The target is a rhodanese-like domain-containing protein from Ruminococcus.

Target sequence, whose residues carry no prefix: MSELEMISAKMLDAYRKRNDTLLIDLRSAEEYFRYHIPGARHIDYEDTEALFGLPKNKEIILYCERGASSMARAKEMAKSGYNVKSMIGGIHAYRADASH

Starting antibody Fv, with heavy (H:) and light (L:) chains each numbered sequentially: VH: DVQLQESGPSLVKPSQTLSLTCSVTGDSILNGQWSWIRKFPGNRLEYMGYVYPDGGNIYNPSLKSRISITRDTSKNQYYLDLNSVTTEDTATYYCANQASEYWGQGTLVTVSA VL: DIVLTQSPATLSVTPGNSVSLSCRASQSVGRYLHWYQQKSHESPRLLIKYSSTRVSGIPSRFRGRGRGTRFRLSINSVETEDFGMYFCQQLSVDPNTFGGGTKLEIK

Computed backbone of the complex, before any changes:
Amino acid sequence: MSELEMISAKMLDAYRKRNDTLLIDLRSAEEYFRYHIPGARHIDYEDTEALFGLPKNKEIILYCERGASSMARAKEMAKSGYNVKSMIGGIHAYRADASH
Amino acid sequence: DVQLQESGPSLVKPSQTLSLTCSVTGDSILNGQWSWIRKFPGNRLEYMGYVYPDGGNIYNPSLKSRISITRDTSKNQYYLDLNSVTTEDTATYYCANQASEYWGQGTLVTVSA
Amino acid sequence: DIVLTQSPATLSVTPGNSVSLSCRASQSVGRYLHWYQQKSHESPRLLIKYSSTRVSGIPSRFRGRGRGTRFRLSINSVETEDFGMYFCQQLSVDPNTFGGGTKLEIK
Repeated sequence: MSELEMISAKMLDAYRKRNDTLLIDLRSAEEYFRYHIPGARHIDYEDTEALFGLPKNKEIILYCERGASSMARAKEMAKSGYNVKSMIGGIHAYRADASH
Repeated sequence: DVQLQESGPSLVKPSQTLSLTCSVTGDSILNGQWSWIRKFPGNRLEYMGYVYPDGGNIYNPSLKSRISITRDTSKNQYYLDLNSVTTEDTATYYCANQASEYWGQGTLVTVSA
Repeated sequence: DIVLTQSPATLSVTPGNSVSLSCRASQSVGRYLHWYQQKSHESPRLLIKYSSTRVSGIPSRFRGRGRGTRFRLSINSVETEDFGMYFCQQLSVDPNTFGGGTKLEIK
């Protein structure tokens, strides 16, 4: 049984650089293509078919604008056996870090 | 309005490195991802890759051993270096944002002995 | 790489008539497909983003549709300024790829 974990925006850079990790941006396509966290793929929040088609042998990290939507989806995916994390504070928190 | 302008040499010899600069005005390059695209004779377009504000890159695998895209946030510029060019690299080179909504005017680079 | 196949390669049309340009993807790209116009000696101009969203300032005679592997750009009542090259681009999978283009020319 996979467990939902939350990670901080400060920790994200270490996780996203691992080769066994998928970073997923749940915002709109317009928001994603304007700016996204390096290495993120886009899957719209509403596209549950694509989300639940992701591999279960990868660590999946979800983010949205401020964290609420990604936490909700991560909870659902964890119940279905995915190894998933949600980033606290979303891309807003990531960009507020002085190094970003 | 965001504007992009390519600069660099128009003629490069085979085996040398093709180096281009894109100057961005109207917005900070910290606010997006920035790309290079080229158009070959015969109207074939190739997306070469893009750079993030933090310096990370995504490259077209066909170019991965030869391409480097870098940026200088203090100058609001980003750069293309393409190593070991051949005549097959002759193309018009464009800078563009990742969504390809804003394009530079393009610069023709000819690779010839 | 995802291959985008545009057809026809050349489309001759009399101004005032309507046309439809095709772009087919070798695998699903969802709605992550853009359409561009490029006239001689100009940079590409984005017409339609995400399959069907017309960019601000693009005339309403340009319409995009499609999802997955089949996409179309229609131009109702072609005007003389519309002649040139048209390209599709997928943004679903890196590396992004372009179609080979359709040349729209006067009949």

All structures and outcomes here are computed predictions, and none has been measured in the lab.

## Mutant 1: CDR-L2 and its flank

The edits are L:K49R and L:Y50S. Framework residue L:Lys49 forms a salt bridge with Glu30, while L:Tyr50 lies against the helical residues Ala29, Glu30 and Phe33.

This variant probably binds the target far worse than the starting design, and no reliable pose emerges. Arginine preserves the charge, whereas serine gives up a broad aromatic surface. That makes L:Y50S the likelier cause, though the pair cannot be separated.

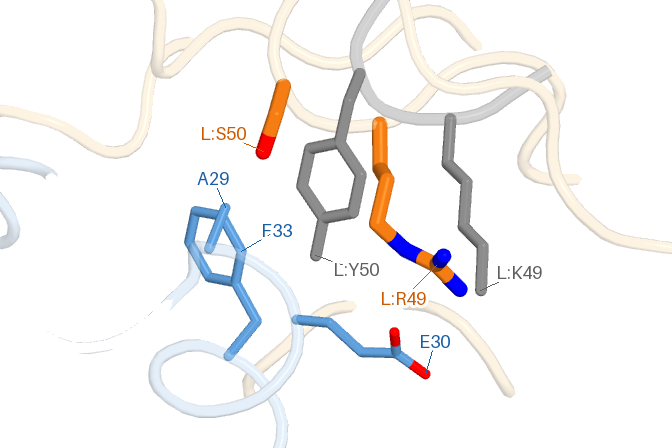
L:Y50S and L:K49R beside Ala29, Glu30 and Phe33, with old side chains gray, new ones orange and target residues blue. Each close-up shows one of several predicted models, with close polar atoms joined by dashes; the text follows the consensus of the predictions, so the two can differ.

## Mutant 2: CDR-H2 and CDR-L3

H:D54W replaces an aspartate that pairs with Arg16, and L:L91A shortens a leucine that rests on Phe33.

In the model, the variant performs far worse than the running best and has no trustworthy pose. Tryptophan brings bulk without charge, and alanine may fall short of Phe33. Either could contribute.

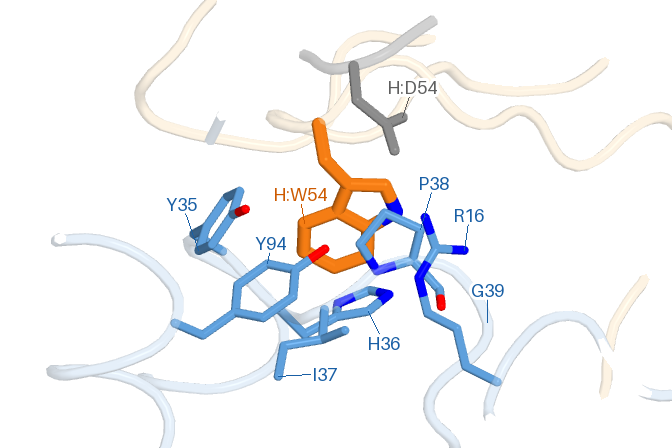
H:D54W, laid onto the earlier pose, near Arg16 and the Tyr35 to Gly39 loop.

## Mutant 3: CDR-H1 and CDR-L3

Here H:G32N accompanies L:L91V. H:Gly32 only grazes Arg34 and Tyr35, while L:Leu91 contacts Phe33.

These edits are predicted to weaken affinity sharply, leaving the pose uncertain. Valine is hydrophobic but has less reach than leucine, and a side chain in place of glycine may crowd the loop or alter its shape.

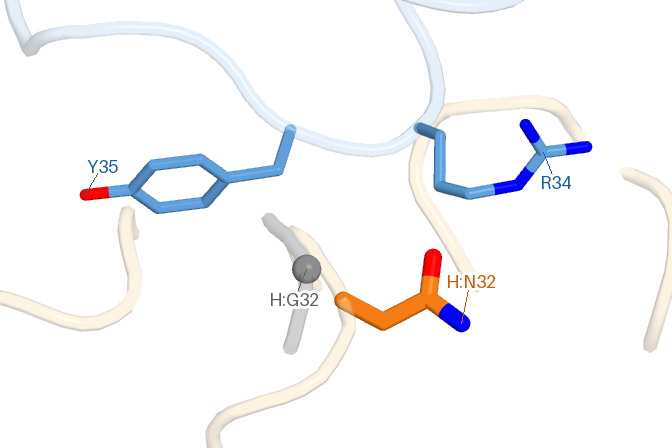
H:G32N, laid onto the earlier pose, beside Arg34 and Tyr35.

## Mutant 4: Across the heavy-chain loops

The edits are H:Q33I, H:N57T and H:Q98L. H:Gln33 lies against Tyr35 and hydrogen-bonds to the His36 backbone. H:Gln98, in CDR-H3, touches Phe33, and H:Asn57 has no consistent contact.

With these introduced, the modelled complex is tighter, and the mutant becomes the running best. H:Ile33 gives up the hydrogen bond but packs against both Tyr35 and His36. H:Leu98 stays on Phe33, and H:Thr57 remains uninvolved. Nonpolar side chains plausibly suit these rings better than amides, which are costly to strip of water, but the gain belongs to the whole set.

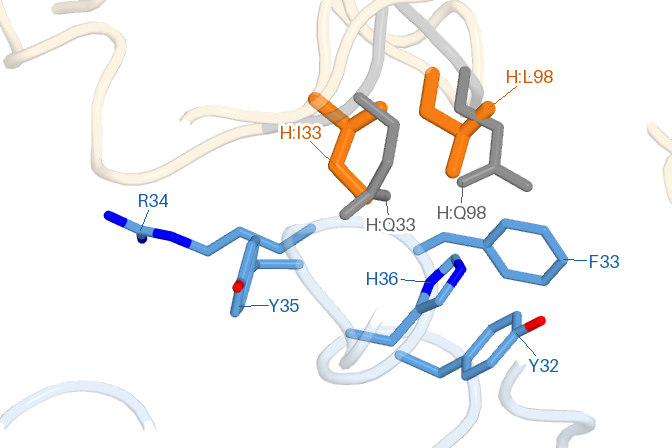
H:Q33I and H:Q98L beside the target stretch from Tyr32 to His36.

## Mutant 5: Around Phe33 and Arg34

This mutant combines H:G32S, H:L98T and L:Y50W. H:Gly32 skims Arg34 and Tyr35, H:Leu98 meets Phe33, and L:Tyr50 covers Ala29, Glu30 and Phe33.

According to the prediction, the binder becomes worse at holding the target. L:Trp50 retains Ala29 and Phe33 and hydrogen-bonds to Glu30, but H:Thr98 hardly reaches Phe33, and H:Ser32 only brushes Arg34. Thinner hydrophobic cover on Phe33 is a reasonable explanation.

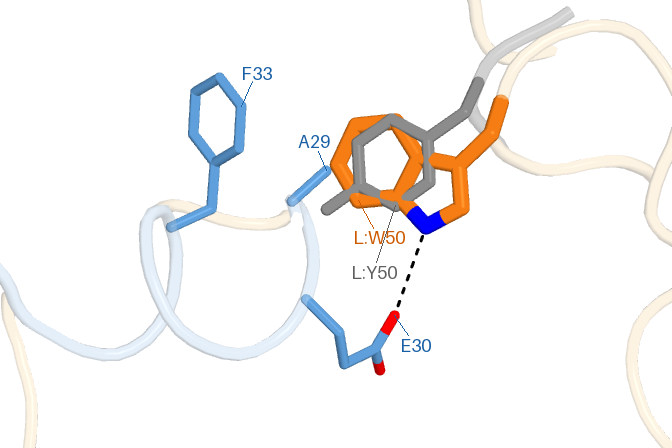
L:Y50W beside Ala29, Glu30 and Phe33.

## Mutant 6: Neighbors of the aromatic rings

The edits are H:P53V, H:L98I and L:L91Y. H:Pro53 sits against Tyr35, and both leucines contact Phe33.

Compared on predicted binding, the running best has a large advantage, and the variant finds no dependable pose. Losing proline may loosen CDR-H2, and tyrosine may be too bulky at L:91. Smaller and larger replacements for L:Leu91 have both fared badly, suggesting a close fit, although each came with other edits.

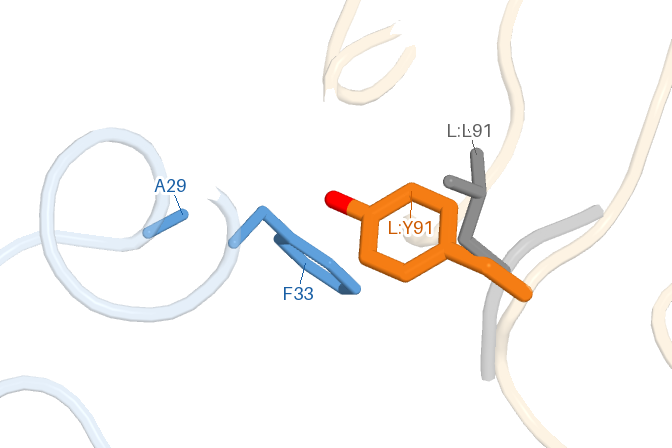
L:L91Y, laid onto the earlier pose, near Ala29 and Phe33.

## Mutant 7: CDR-H1 and CDR-H3

H:I33T changes the isoleucine lying on Tyr35 and His36. H:E101D shortens a glutamate that sits near the similarly charged Glu30.

The variant probably binds far worse, and its placement is unresolved. Threonine keeps isoleucine's branching but offers less nonpolar surface to the rings. Aspartate retains the negative charge, so any repulsion may persist.

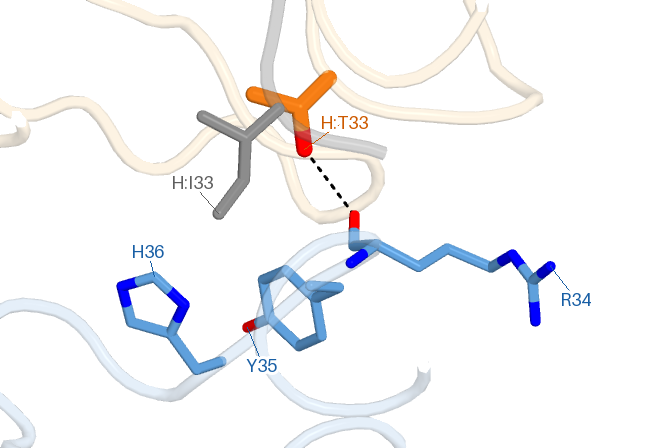
H:I33T beside Arg34, Tyr35 and His36.

## Mutant 8: Glycines in CDR-H2 and CDR-L1

H:G56E and L:G30K place charges at positions that have no lasting contact with the target.

The variant is predicted to outperform the running best and takes its place. H:Glu56 forms a salt bridge with Arg16, the partner of H:Asp54, and also leans on Pro38. L:Lys30 finds no regular partner. The glutamate is thus the likelier contributor, with a charge that complements arginine and a stem that can pack against proline.

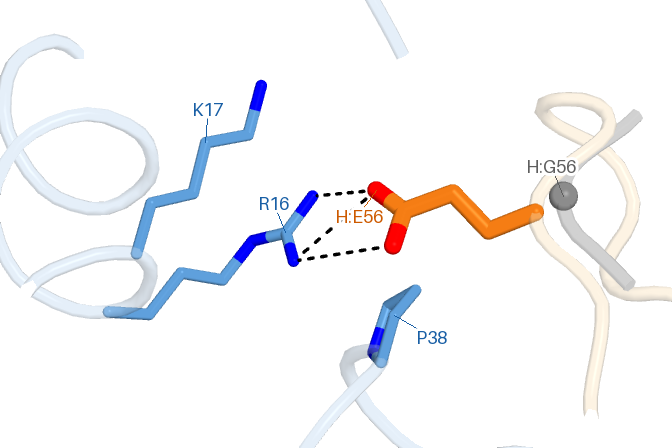
H:G56E near Arg16, Lys17 and Pro38.

## Mutant 9: Aromatics in CDR-H1 and CDR-H2

The edits are H:N31Y and H:Y52W. H:Asn31 hydrogen-bonds to Arg95, while H:Tyr52 packs against His36 and Pro38 and hydrogen-bonds to His36.

Computed affinity falls steeply, and the binder shifts on the target. H:Tyr31 meets Pro38, Tyr94 and Arg95 and makes a backbone hydrogen bond with His36. H:Trp52 now lies on Tyr32, Phe33 and His36, and H:Asp27 gains a salt bridge with Arg95. However, H:Ile33 and H:Pro53 both leave Tyr35. The larger rings apparently do not fit the earlier arrangement, and the new contacts fail to compensate.

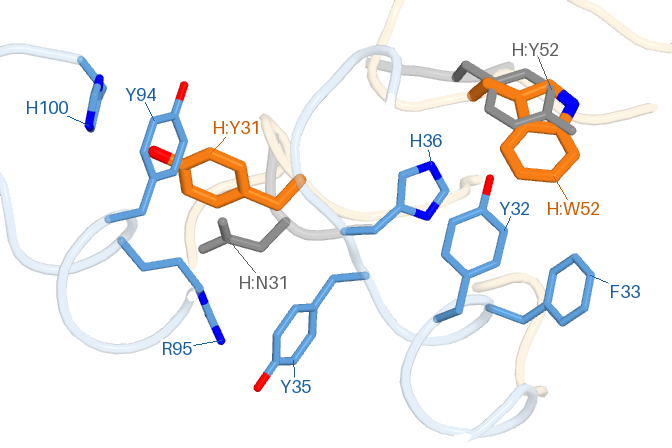
H:N31Y and H:Y52W near Tyr32, Phe33, Tyr35, His36 and Arg95, with the old binder laid onto the new pose.

## Mutant 10: CDR-L1 and CDR-L3

L:R31Y and L:V93P both replace residues that make no sustained contact with the target.

The predicted complex is tighter with these edits, which are carried forward. L:Tyr31 packs against Ala29 and Asp44 and hydrogen-bonds to Asp44, while L:Pro93 stays out of the interface. Tyrosine probably helps by supplying both a flat surface and a hydroxyl, though proline could also stiffen its loop. Notice that arginine had made no steady use of Asp44 despite its opposite charge.

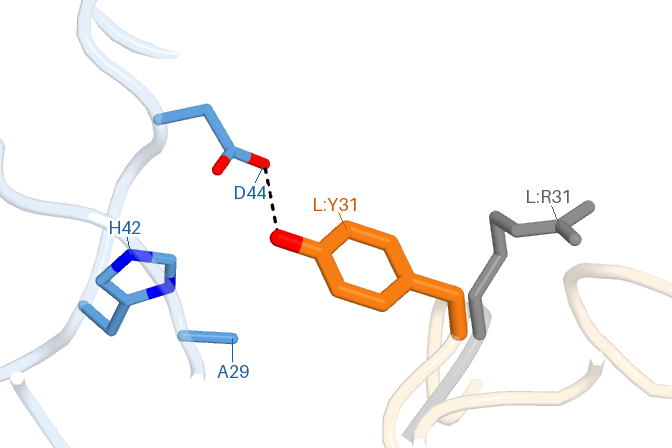
L:R31Y beside Ala29, His42 and Asp44.

## Mutant 11: Light-chain tyrosines

The edits are L:Y32N and L:Y50R. L:Tyr32 packs against Phe33 and His42 and hydrogen-bonds to the side chain and backbone of His42. L:Tyr50 spans Ala29, Glu30 and Phe33.

The prediction makes this binder much worse at holding the target. L:Arg50 gains a salt bridge with Glu30 but leaves Phe33. L:Asn32 keeps Phe33 but loses His42, and the unedited L:Tyr31 loses Ala29 and Asp44. These tyrosines seem to act as a group, for which an added charge pair is a poor substitute.

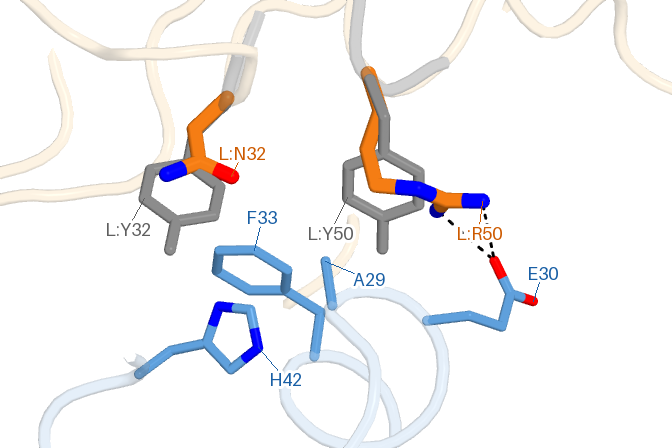
L:Y50R and L:Y32N beside Ala29, Glu30, Phe33 and His42.

## Mutant 12: Heavy-chain charges

H:L30E alters a leucine that just brushes Arg95, and H:D54N neutralizes an aspartate paired with Arg16.

Predicted binding is roughly a tie, so the running best stays. H:Glu30 still only brushes Arg95, and H:Asn54 loses the salt bridge, merely grazing Arg16 and Pro38. The charge at H:54 appears dispensable here, perhaps because H:Glu56 also serves Arg16.

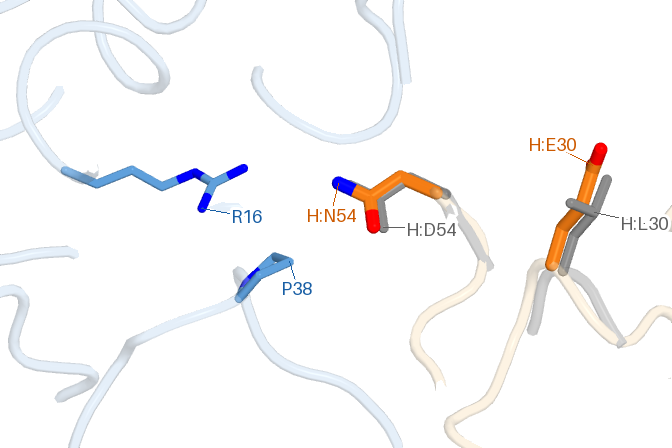
H:D54N and H:L30E, with target residues Arg16 and Pro38.

## Mutant 13: CDR-H2 and CDR-H3

H:Y52P replaces the tyrosine that engages His36 and Pro38. H:E101Q removes the negative charge near Glu30.

This variant probably binds far worse. H:Gln101 scarcely contacts Glu30, and H:Pro52 keeps Pro38 but loses His36. Both H:Asp54 and H:Glu56 let go of Arg16, and H:Glu56 also leaves Pro38. Proline likely disturbs the surrounding loop, masking any benefit from relieved repulsion.

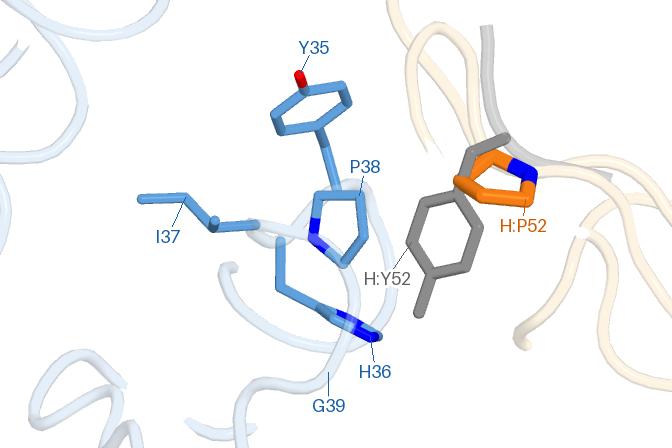
H:Y52P beside the Tyr35 to Gly39 loop.

## Mutant 14: Smaller side chains on both chains

The edits are H:I33T, H:E56D and L:Y32F. H:Ile33 rests on Tyr35 and His36, H:Glu56 engages Arg16 and Pro38, and L:Tyr32 contacts Phe33 and hydrogen-bonds to His42.

In the model, the variant performs far below the running best. H:Thr33 only skims Arg34 and Tyr35. H:Asp56 keeps its salt bridge but loses Pro38. L:Phe32 packs against Ala29, Phe33 and His42 without the hydrogen bonds. Each modest edit removes an interaction, and the losses may add up.

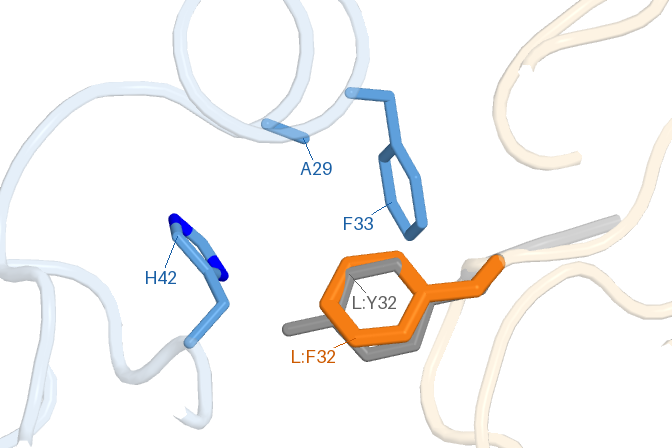
L:Y32F beside Ala29, Phe33 and His42.

## Mutant 15: CDR-H3 and CDR-L1

H:L98I changes the branching of a side chain on Phe33. L:Y31L replaces the tyrosine that contacts Ala29 and hydrogen-bonds to Asp44.

The pair weakens predicted affinity. H:Ile98 still meets Phe33, now joined by H:Ala99, whereas L:Leu31 has no stable contact. The loss of tyrosine's reach and hydroxyl is the more likely cause.

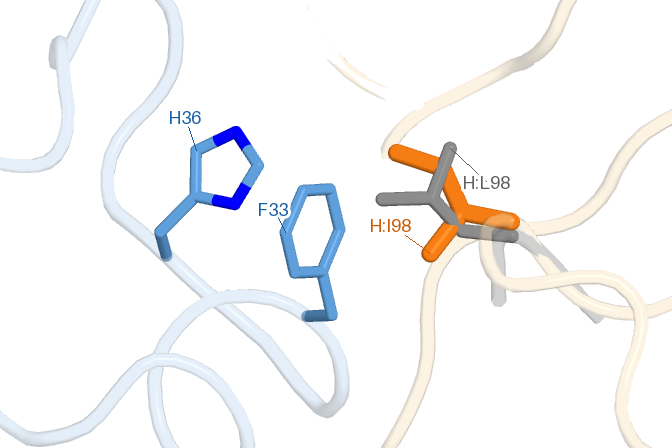
H:L98I near Phe33 and His36.

## The resulting design

The overall best is mutant 10, carrying H:Q33I, H:G56E, H:N57T, H:Q98L, L:G30K, L:R31Y and L:V93P. Its interface is modelled with confidence, and it is predicted to bind far better than the start.

Final sequence: VH: DVQLQESGPSLVKPSQTLSLTCSVTGDSILNGIWSWIRKFPGNRLEYMGYVYPDGETIYNPSLKSRISITRDTSKNQYYLDLNSVTTEDTATYYCANLASEYWGQGTLVTVSA VL: DIVLTQSPATLSVTPGNSVSLSCRASQSVKYYLHWYQQKSHESPRLLIKYSSTRVSGIPSRFRGRGRGTRFRLSINSVETEDFGMYFCQQLSPDPNTFGGGTKLEIK

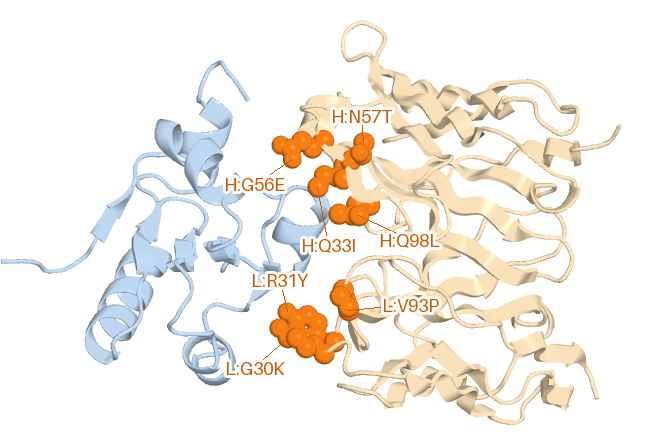
The final complex, with the target pale blue, the binder pale orange and side chains that differ from the start as orange spheres.

## What the target wants

Because every mutant combines edits, preferences at single positions are inferences. The predictions favor surrounding Phe33 with nonpolar and aromatic side chains: leucines at H:98 and L:91, and tyrosines at L:32 and L:50. L:Tyr32 also hydrogen-bonds to His42, and L:Tyr31 extends the patch to Asp44.

Along the Tyr35 to Pro38 loop, they favor hydrophobic H:Ile33, rigid H:Pro53 and hydrogen-bonding H:Tyr52. Charges belong at the edges, with a long acidic side chain at H:56 for Arg16 and L:Lys49 opposite Glu30, while H:54 tolerates asparagine.

The predictions argue against shrinking the hydrophobic contacts, adding bulk at H:31 and H:52 together, placing proline at H:52, or trading the light-chain tyrosines' packing and hydrogen bonds for a salt bridge.